The site on this target, a two-component transcriptional regulator of the winged helix family from the Microgenomates group, posed a mixed chemical problem. A binder had to cover nonpolar helical surface, satisfy the exposed backbone of a neighbouring loop, and accommodate both acidic and basic side chains. All structures and binding outcomes described here were predicted by computation, and none came from an experiment.

Target sequence: MKRVLIVDDDSDLLKLYKQAFLNASFLVDDVSTIPSAEKLIASKKYDLILLDLLFPSTDTLSTIRFIRNKNTLNSETPILVLTNLETGEKTKKALEYGANECLFKVTQTPGAITKTALRLIGNNHSYTNH

Starting minibinder, 90 residues: MDVKNMSDEEIDDLINDLRKRIYKGDKEAAIELKEVSEQLYENGHKMFDLYAKFLIKQYGKPKKLNIKNSRDAYDKLAIVLEQLIKKLDQ

Predicted complex (target, then binder):
Amino acid sequence: MKRVLIVDDDSDLLKLYKQAFLNASFLVDDVSTIPSAEKLIASKKYDLILLDLLFPSTDTLSTIRFIRNKNTLNSETPILVLTNLETGEKTKKALEYGANECLFKVTQTPGAITKTALRLIGNNHSYTNH
Amino acid sequence: MDVKNMSDEEIDDLINDLRKRIYKGDKEAAIELKEVSEQLYENGHKMFDLYAKFLIKQYGKPKKLNIKNSRDAYDKLAIVLEQLIKKLDQ
């Protein structure tokens, strides 16, 4: 079974995304804060990290850098970013810092998000995390 | 559109396409989304509750999602999509 970490401060969206990934046969951990996310990222290996780009009072871009530069357990784990922003500087920086893909929440169904997750996990098999 | 014989993947792709068209201002896509949602409820589709709650959250933008059951989701979604269709008429 694949394990996903879902990070979003909106409790309704968190529950909806969790149900979508459970329906797609994932093991799901979900958190609503960046400190809780970073604690889990440091202690568990994930097959995918689903990360909301916009948290109040928190620099989510620093979390991407934490995953890529400071965390050997998840340094190669696919990061799928969800954002309410169509495009912009934050989206570009998220990709530069190591996010694998950014999806615009407004146009994505839960099913589309899980398909993208599976595709990113499948592509990552070539780079096997040890 | 008749969704009774569509696979789960086909329904998901249809809803995703309709939402992209709605984002671009396509009123006919919003009317079709309402019809698709009604058919999913009427056919007892296993994913209806998830799609309905998601659509209510995205288009109705309530502060808190308080859905009691599938009938409640259906009734609230109908209101939200009718309001969306009227907004796209302007």

In the starting model, binder helix 1 ran along the target loop around V106 to T109. Helix 3 laid L50 and F54 against target L16 and P110, while binder K57 and the loop residues K64 and L65 gathered around target D12. Each candidate was made from the best design so far, called the parent, and compared with it.

The first candidate was E9D/Y51W. Binder E9, in helix 1, had formed a salt bridge with target K115, while Y51, in helix 3, had no consistent partner on the target. The pair was predicted to be helpful, and this candidate became the parent. The shorter D9 kept the salt bridge and also rested against K115, but W51 found no lasting contact. Binder Y23 lost its hydrogen bond to target E86, and L50 its contact with target P110. These changes did not readily explain the gain, and neither mutation could be credited alone.

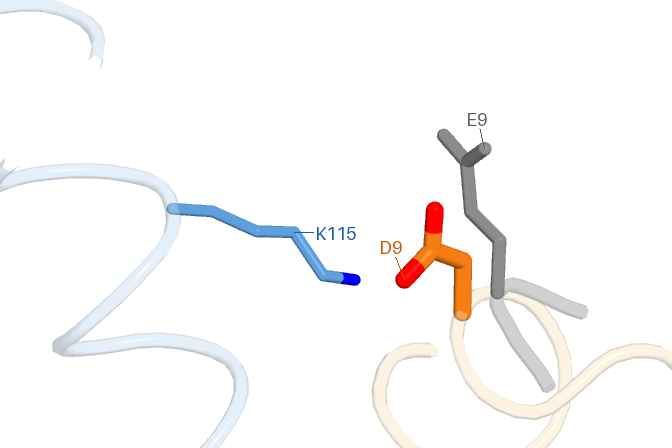
E9D beside target K115, with the old side chain in gray, the new one in orange and the target in blue. Dashes in these pictures mark polar contacts in a single prediction; some don't hold up in repeat predictions, and the text doesn't count them.

L50Y placed a phenol ring in helix 3, where leucine had lain against target L16 and A20. The modelled interaction got much weaker, and leucine stayed. No reliable bound arrangement emerged, so the cause could only be inferred: this largely nonpolar patch may have been unable to accommodate the added bulk or the hydroxyl.

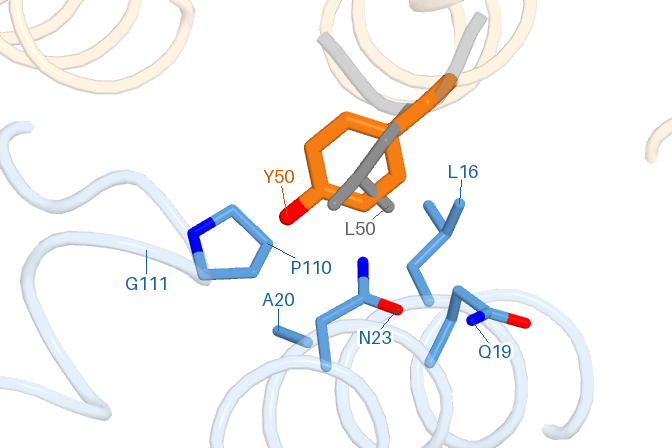
L50Y with target L16, Q19, A20, N23, P110 and G111.

In helix 1, D12E lengthened a binder aspartate that had hydrogen-bonded to target T109 and touched G111. The mutation was predicted to be harmless but offered no real gain, and it was not kept. E12 preserved both contacts, leaned on T109 and added a hydrogen bond to the G111 backbone. The cost of ordering a more flexible side chain may have offset these additions.

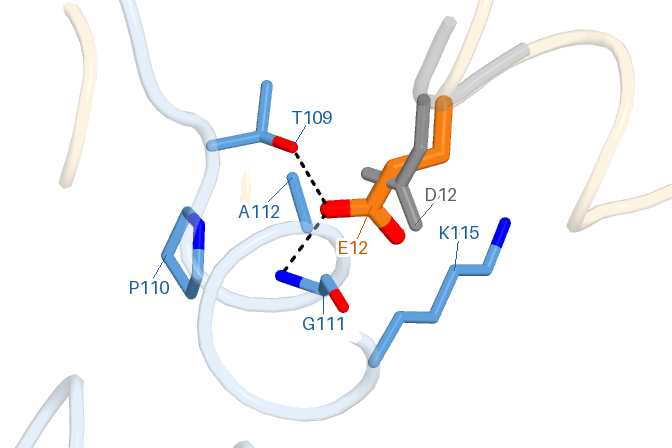
Binder D12E near target T109, P110, G111, A112 and K115.

M47Y/K64Y introduced two tyrosines. Binder M47, in helix 3, had only grazed target N23, while loop residue K64 had a hydrogen bond to target S11 and a salt bridge to target D12, close to the like charge of target K15. Together the mutations were predicted to be very harmful and were dropped. The binder could not be placed with confidence. Loss of the lysine's polar contacts was a plausible cause, although its share could not be separated from that of M47Y.

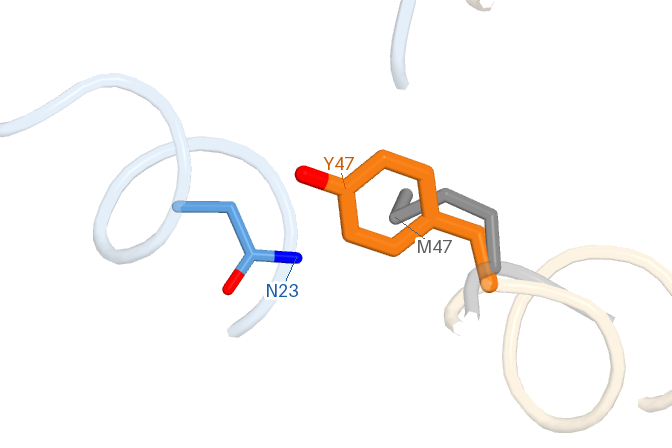
M47Y laid onto the parent's pose, beside target N23.

Next came K53V, at a helix 3 lysine that had rested against target L16. This made the modelled interaction far weaker, and the parent stood. There was no dependable complex to inspect. Valine is nonpolar enough for a leucine neighbour, but it branches close to the backbone, which may have strained the helix or crowded the interface.

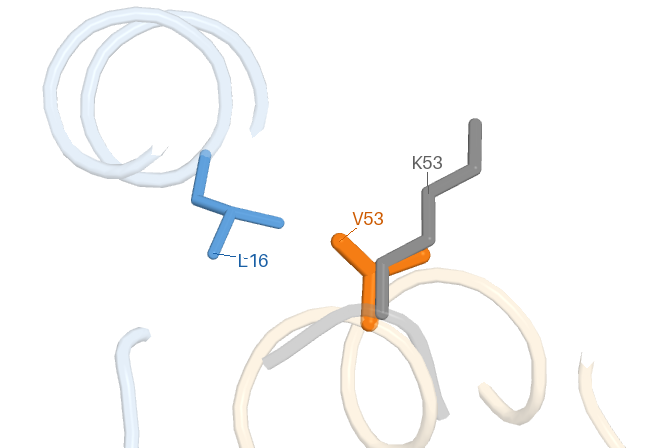
K53V next to target L16.

K64L changed only the loop lysine that had bonded to target S11 and D12 near K15. The prediction was strongly harmful, with no convincing binding mode, so lysine was retained. Leucine would have removed any repulsion from target K15, but it can form neither a salt bridge nor a side-chain hydrogen bond. Those attractions apparently mattered more than the nearby like charge.

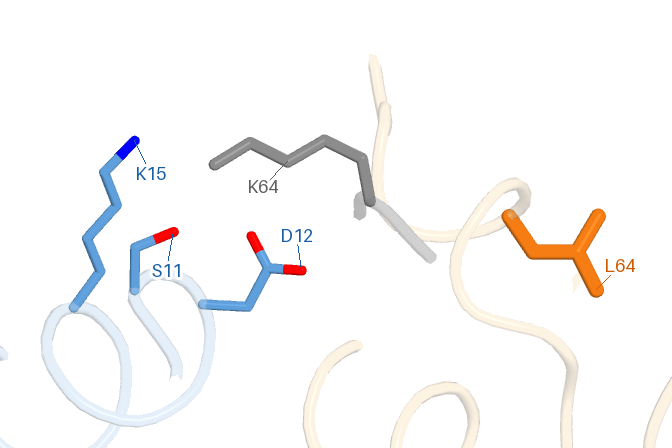
K64L laid onto the parent's pose, with target S11, D12 and K15.

With K53A, the helix 3 side chain lying against target L16 was cut back to a methyl group. The modelled interaction stayed about the same, and the parent was unchanged. A53 made only glancing contact with L16, suggesting that the lysine's charge and reach were both dispensable. Since alanine suits helices well, the earlier trouble with valine more likely came from its branched shape.

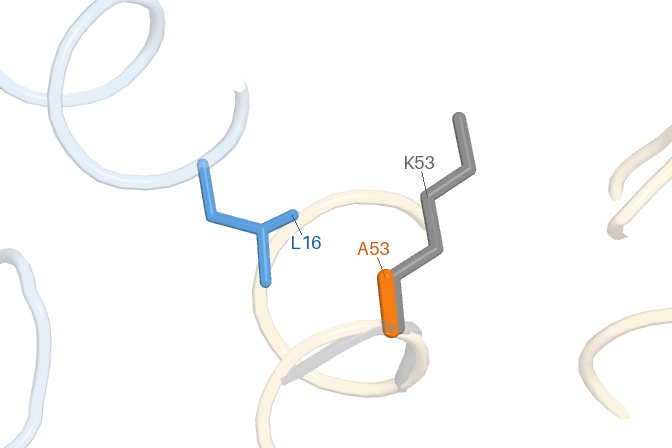
K53A next to target L16.

L65A shortened a binder loop leucine that had nestled against target D12 and L16 while its backbone hydrogen-bonded to that aspartate. This truncation was predicted to be very harmful and was set aside. The complex had no well-defined arrangement. Alanine has the same backbone groups, so the leucine side chain probably supplied packing that held the loop in position.

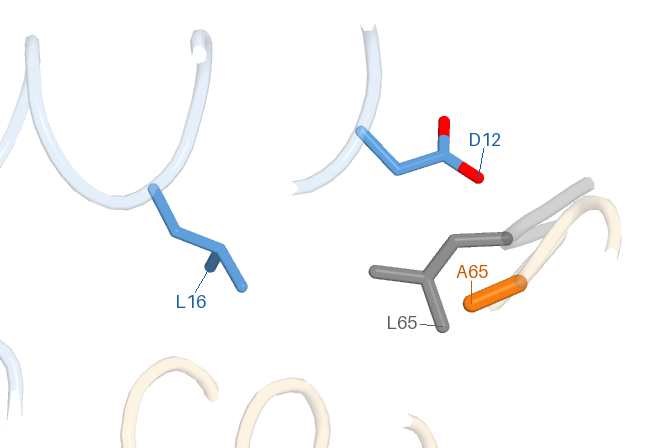
L65A with target D12 and L16.

L65N replaced the same leucine, in contact with target D12 and L16, with a polar residue of similar size. Again the modelled interaction became much weaker, no trustworthy pose appeared, and leucine remained. Size alone seemed insufficient, since an amide is a poor substitute for a hydrocarbon surface next to target L16.

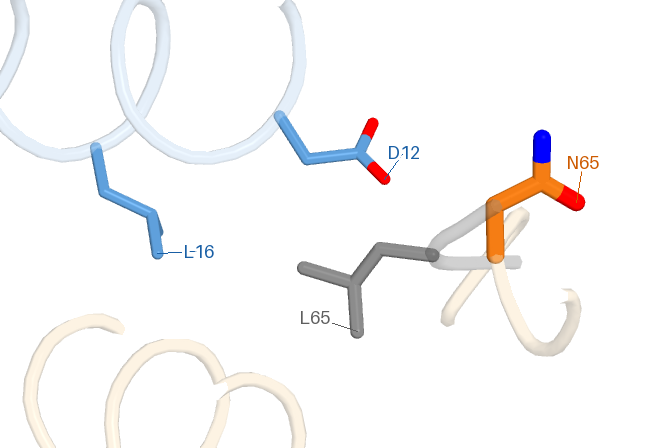
L65N with target D12 and L16.

K53H/K64E altered both the helix 3 lysine on target L16 and the loop lysine bonded to target S11 and D12. The combination was predicted to be severely harmful and went no further. Its binding geometry was unresolved. Glutamate at position 64 would have faced the negative charge of target D12, a likely penalty given K64L, but the histidine could also have contributed.

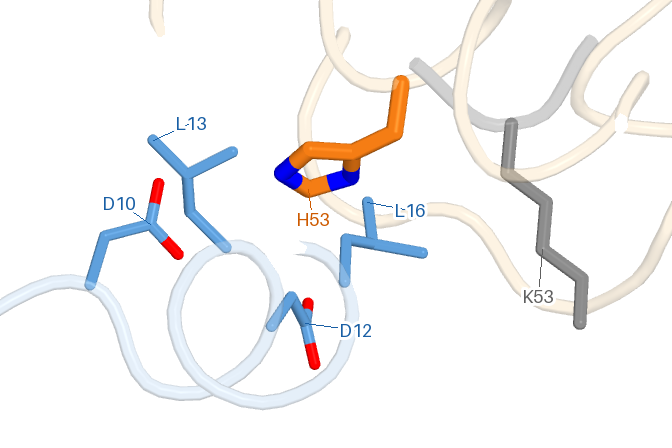
K53H among target D10, D12, L13 and L16.

L50F put a phenyl ring in place of the helix 3 leucine that had touched target L16 and A20. The modelled interaction got much stronger, and the candidate became the parent. F50 lay against target L16, Q19 and P110. In helix 1, binder D12 and R19 gained hydrogen bonds to the backbones of target G111 and K105, respectively, and Y23 recovered its bond to target E86, although F54 in helix 3 lost contact with target Q108. The ring probably filled the space between the target helices and seated the binder better. By comparison, tyrosine's problem appeared to have been its hydroxyl more than its bulk.

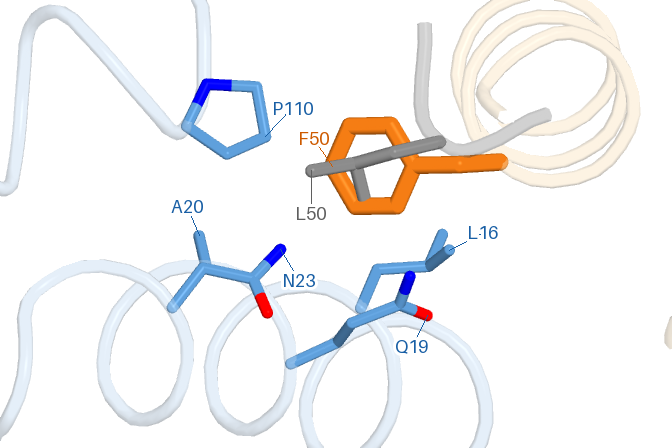
L50F with target L16, Q19, A20, N23 and P110.

Y23K/M47K was made on this new parent. Binder Y23, in helix 1, had hydrogen-bonded to target E86 and fitted against E86, F104, V106 and T107, whereas M47 had merely brushed target Q19 and N23. The two lysines were predicted to be very harmful and were discarded. No credible docked structure resulted. Removal of the well-surrounded ring seemed the likelier cause, but this candidate did not isolate it.

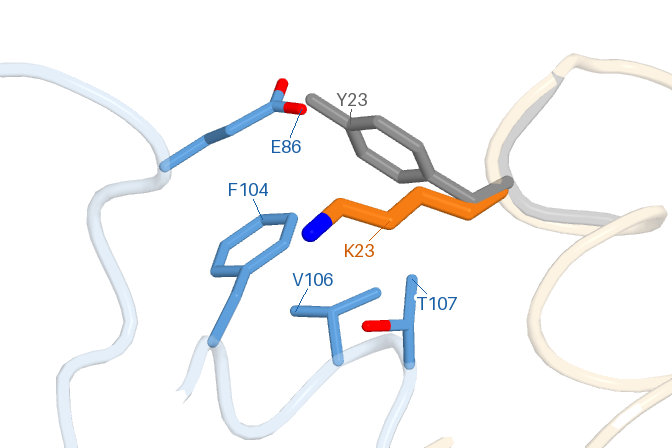
Y23K laid onto the parent's pose, with target E86, F104, V106 and T107.

Y23H exchanged that same tyrosine, bonded to target E86 and seated among F104, V106 and T107, for a smaller aromatic residue. A much weaker modelled interaction followed, so tyrosine stayed. H23 still hydrogen-bonded to E86 and touched F104 and T107, but no longer packed against E86 or V106. Binder D12 also lost its bond to the target G111 backbone, and W51 lost contacts it had by then made with target T109 and P110. The hydrogen bond to E86 was evidently not enough, and the larger ring's coverage probably mattered.

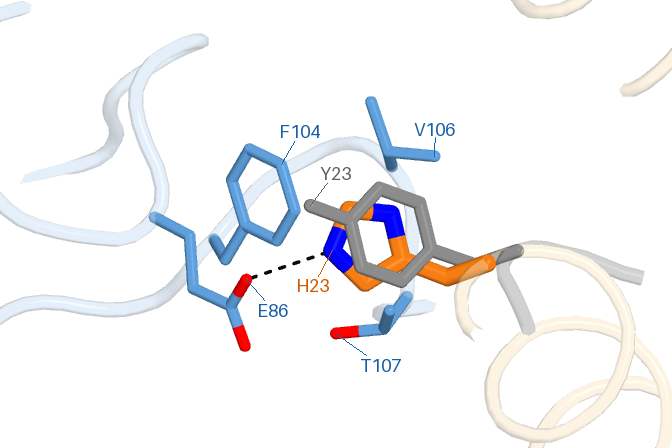
Y23H with target E86, F104, V106 and T107.

R19M removed the charge from a helix 1 position where arginine had hydrogen-bonded to the backbone of target K105, V106 and Q108. It was predicted to be helpful and was carried forward. M19 settled against target T107, and binder Q58 gained a hydrogen bond to the target V106 backbone. Binder D12's bond to target G111 and W51's contacts with target T109 and P110 disappeared. Methionine may have been cheaper to remove from water than arginine, with Q58 taking over some of the backbone bonding.

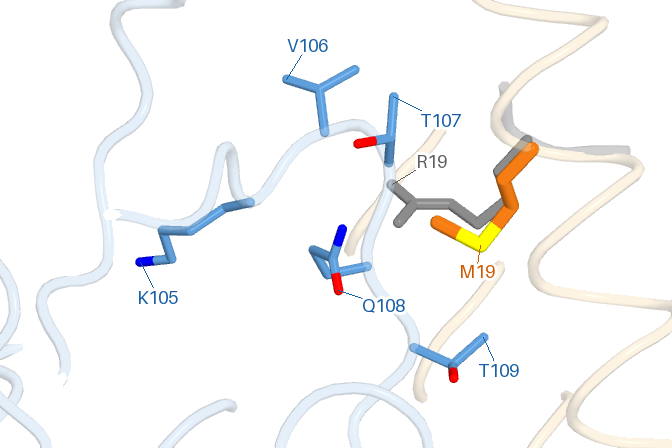
R19M along the target loop from K105 to T109.

F50I substituted a branched aliphatic side chain for the helix 3 ring that had spanned target L16, Q19 and P110. The modelled interaction weakened sharply, and phenylalanine was kept. I50 reached only Q19. Elsewhere, binder K53 and F54 picked up contacts with target L16 and Q108, respectively, Q58 shifted its backbone bond from target V106 to K105, and binder D12 lost its bond to target A112. Hydrophobicity alone seemed inadequate without the shape to reach L16 and P110.

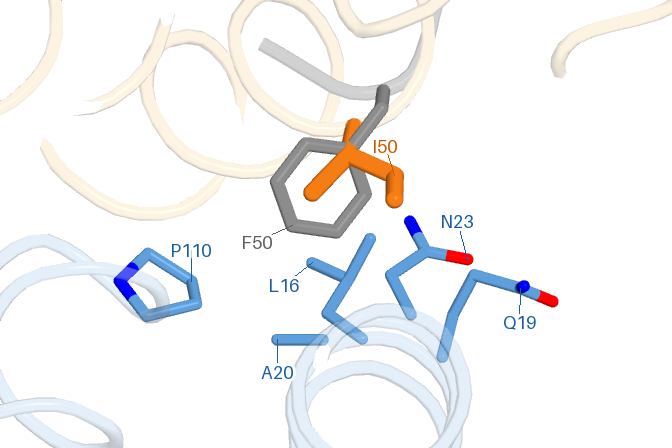
F50I with target L16, Q19, A20, N23 and P110.

L65R brought a positive charge to the loop position that had lain against target D12 and bonded to it through the backbone. It was predicted to be harmful and was not adopted. Despite their opposite charges, R65 scarcely met the aspartate. Binder K64 lost its hydrogen bond to target S11, though F54 gained contact with target L16. As with alanine and asparagine, the loop appeared to miss the leucine's nonpolar fit.

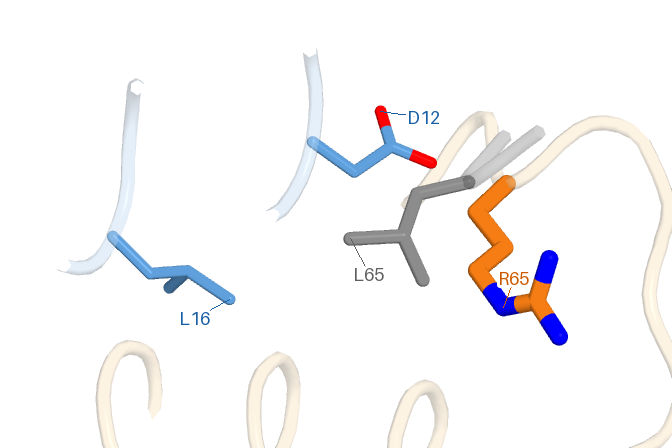
L65R with target D12 and L16.

The best design overall carried E9D/R19M/L50F/Y51W. Its interface was modelled with confidence, and its predicted binding was far stronger than that of the starting design.

Final sequence: MDVKNMSDDEIDDLINDLMKRIYKGDKEAAIELKEVSEQLYENGHKMFDFWAKFLIKQYGKPKKLNIKNSRDAYDKLAIVLEQLIKKLDQ

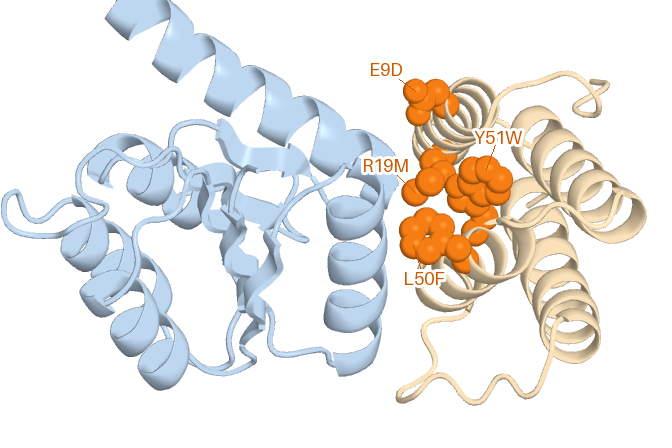
The whole final complex, with the target in pale blue, the binder in pale orange and the side chains of E9D/R19M/L50F/Y51W as orange spheres.

Taken together, the predictions favored two aromatic anchors on the binder: phenylalanine at 50, across target L16, Q19 and P110, and tyrosine at 23, against the F104 to T107 stretch and bonded to target E86. At 19 they preferred methionine on target T107 over arginine. Near target S11 and D12, they favored lysine at 64 and leucine at 65. Binder position 12 accepted either acidic residue and 53 tolerated alanine, while the separate value of D9 and W51 remained unknown.

The rest of the modelled interface was never varied. Binder D13 paired with target K115, I15 and N16 met T109, K20 met T107, F54 covered T109 and P110, K57 paired with target D10 and D12, and Q58 bonded to the V106 backbone. Within that frame, the predictions argued against tyrosine or isoleucine at 50, valine at 53, a smaller ring at 23, loss of the lysine at 64, and small, polar or positively charged replacements at 65.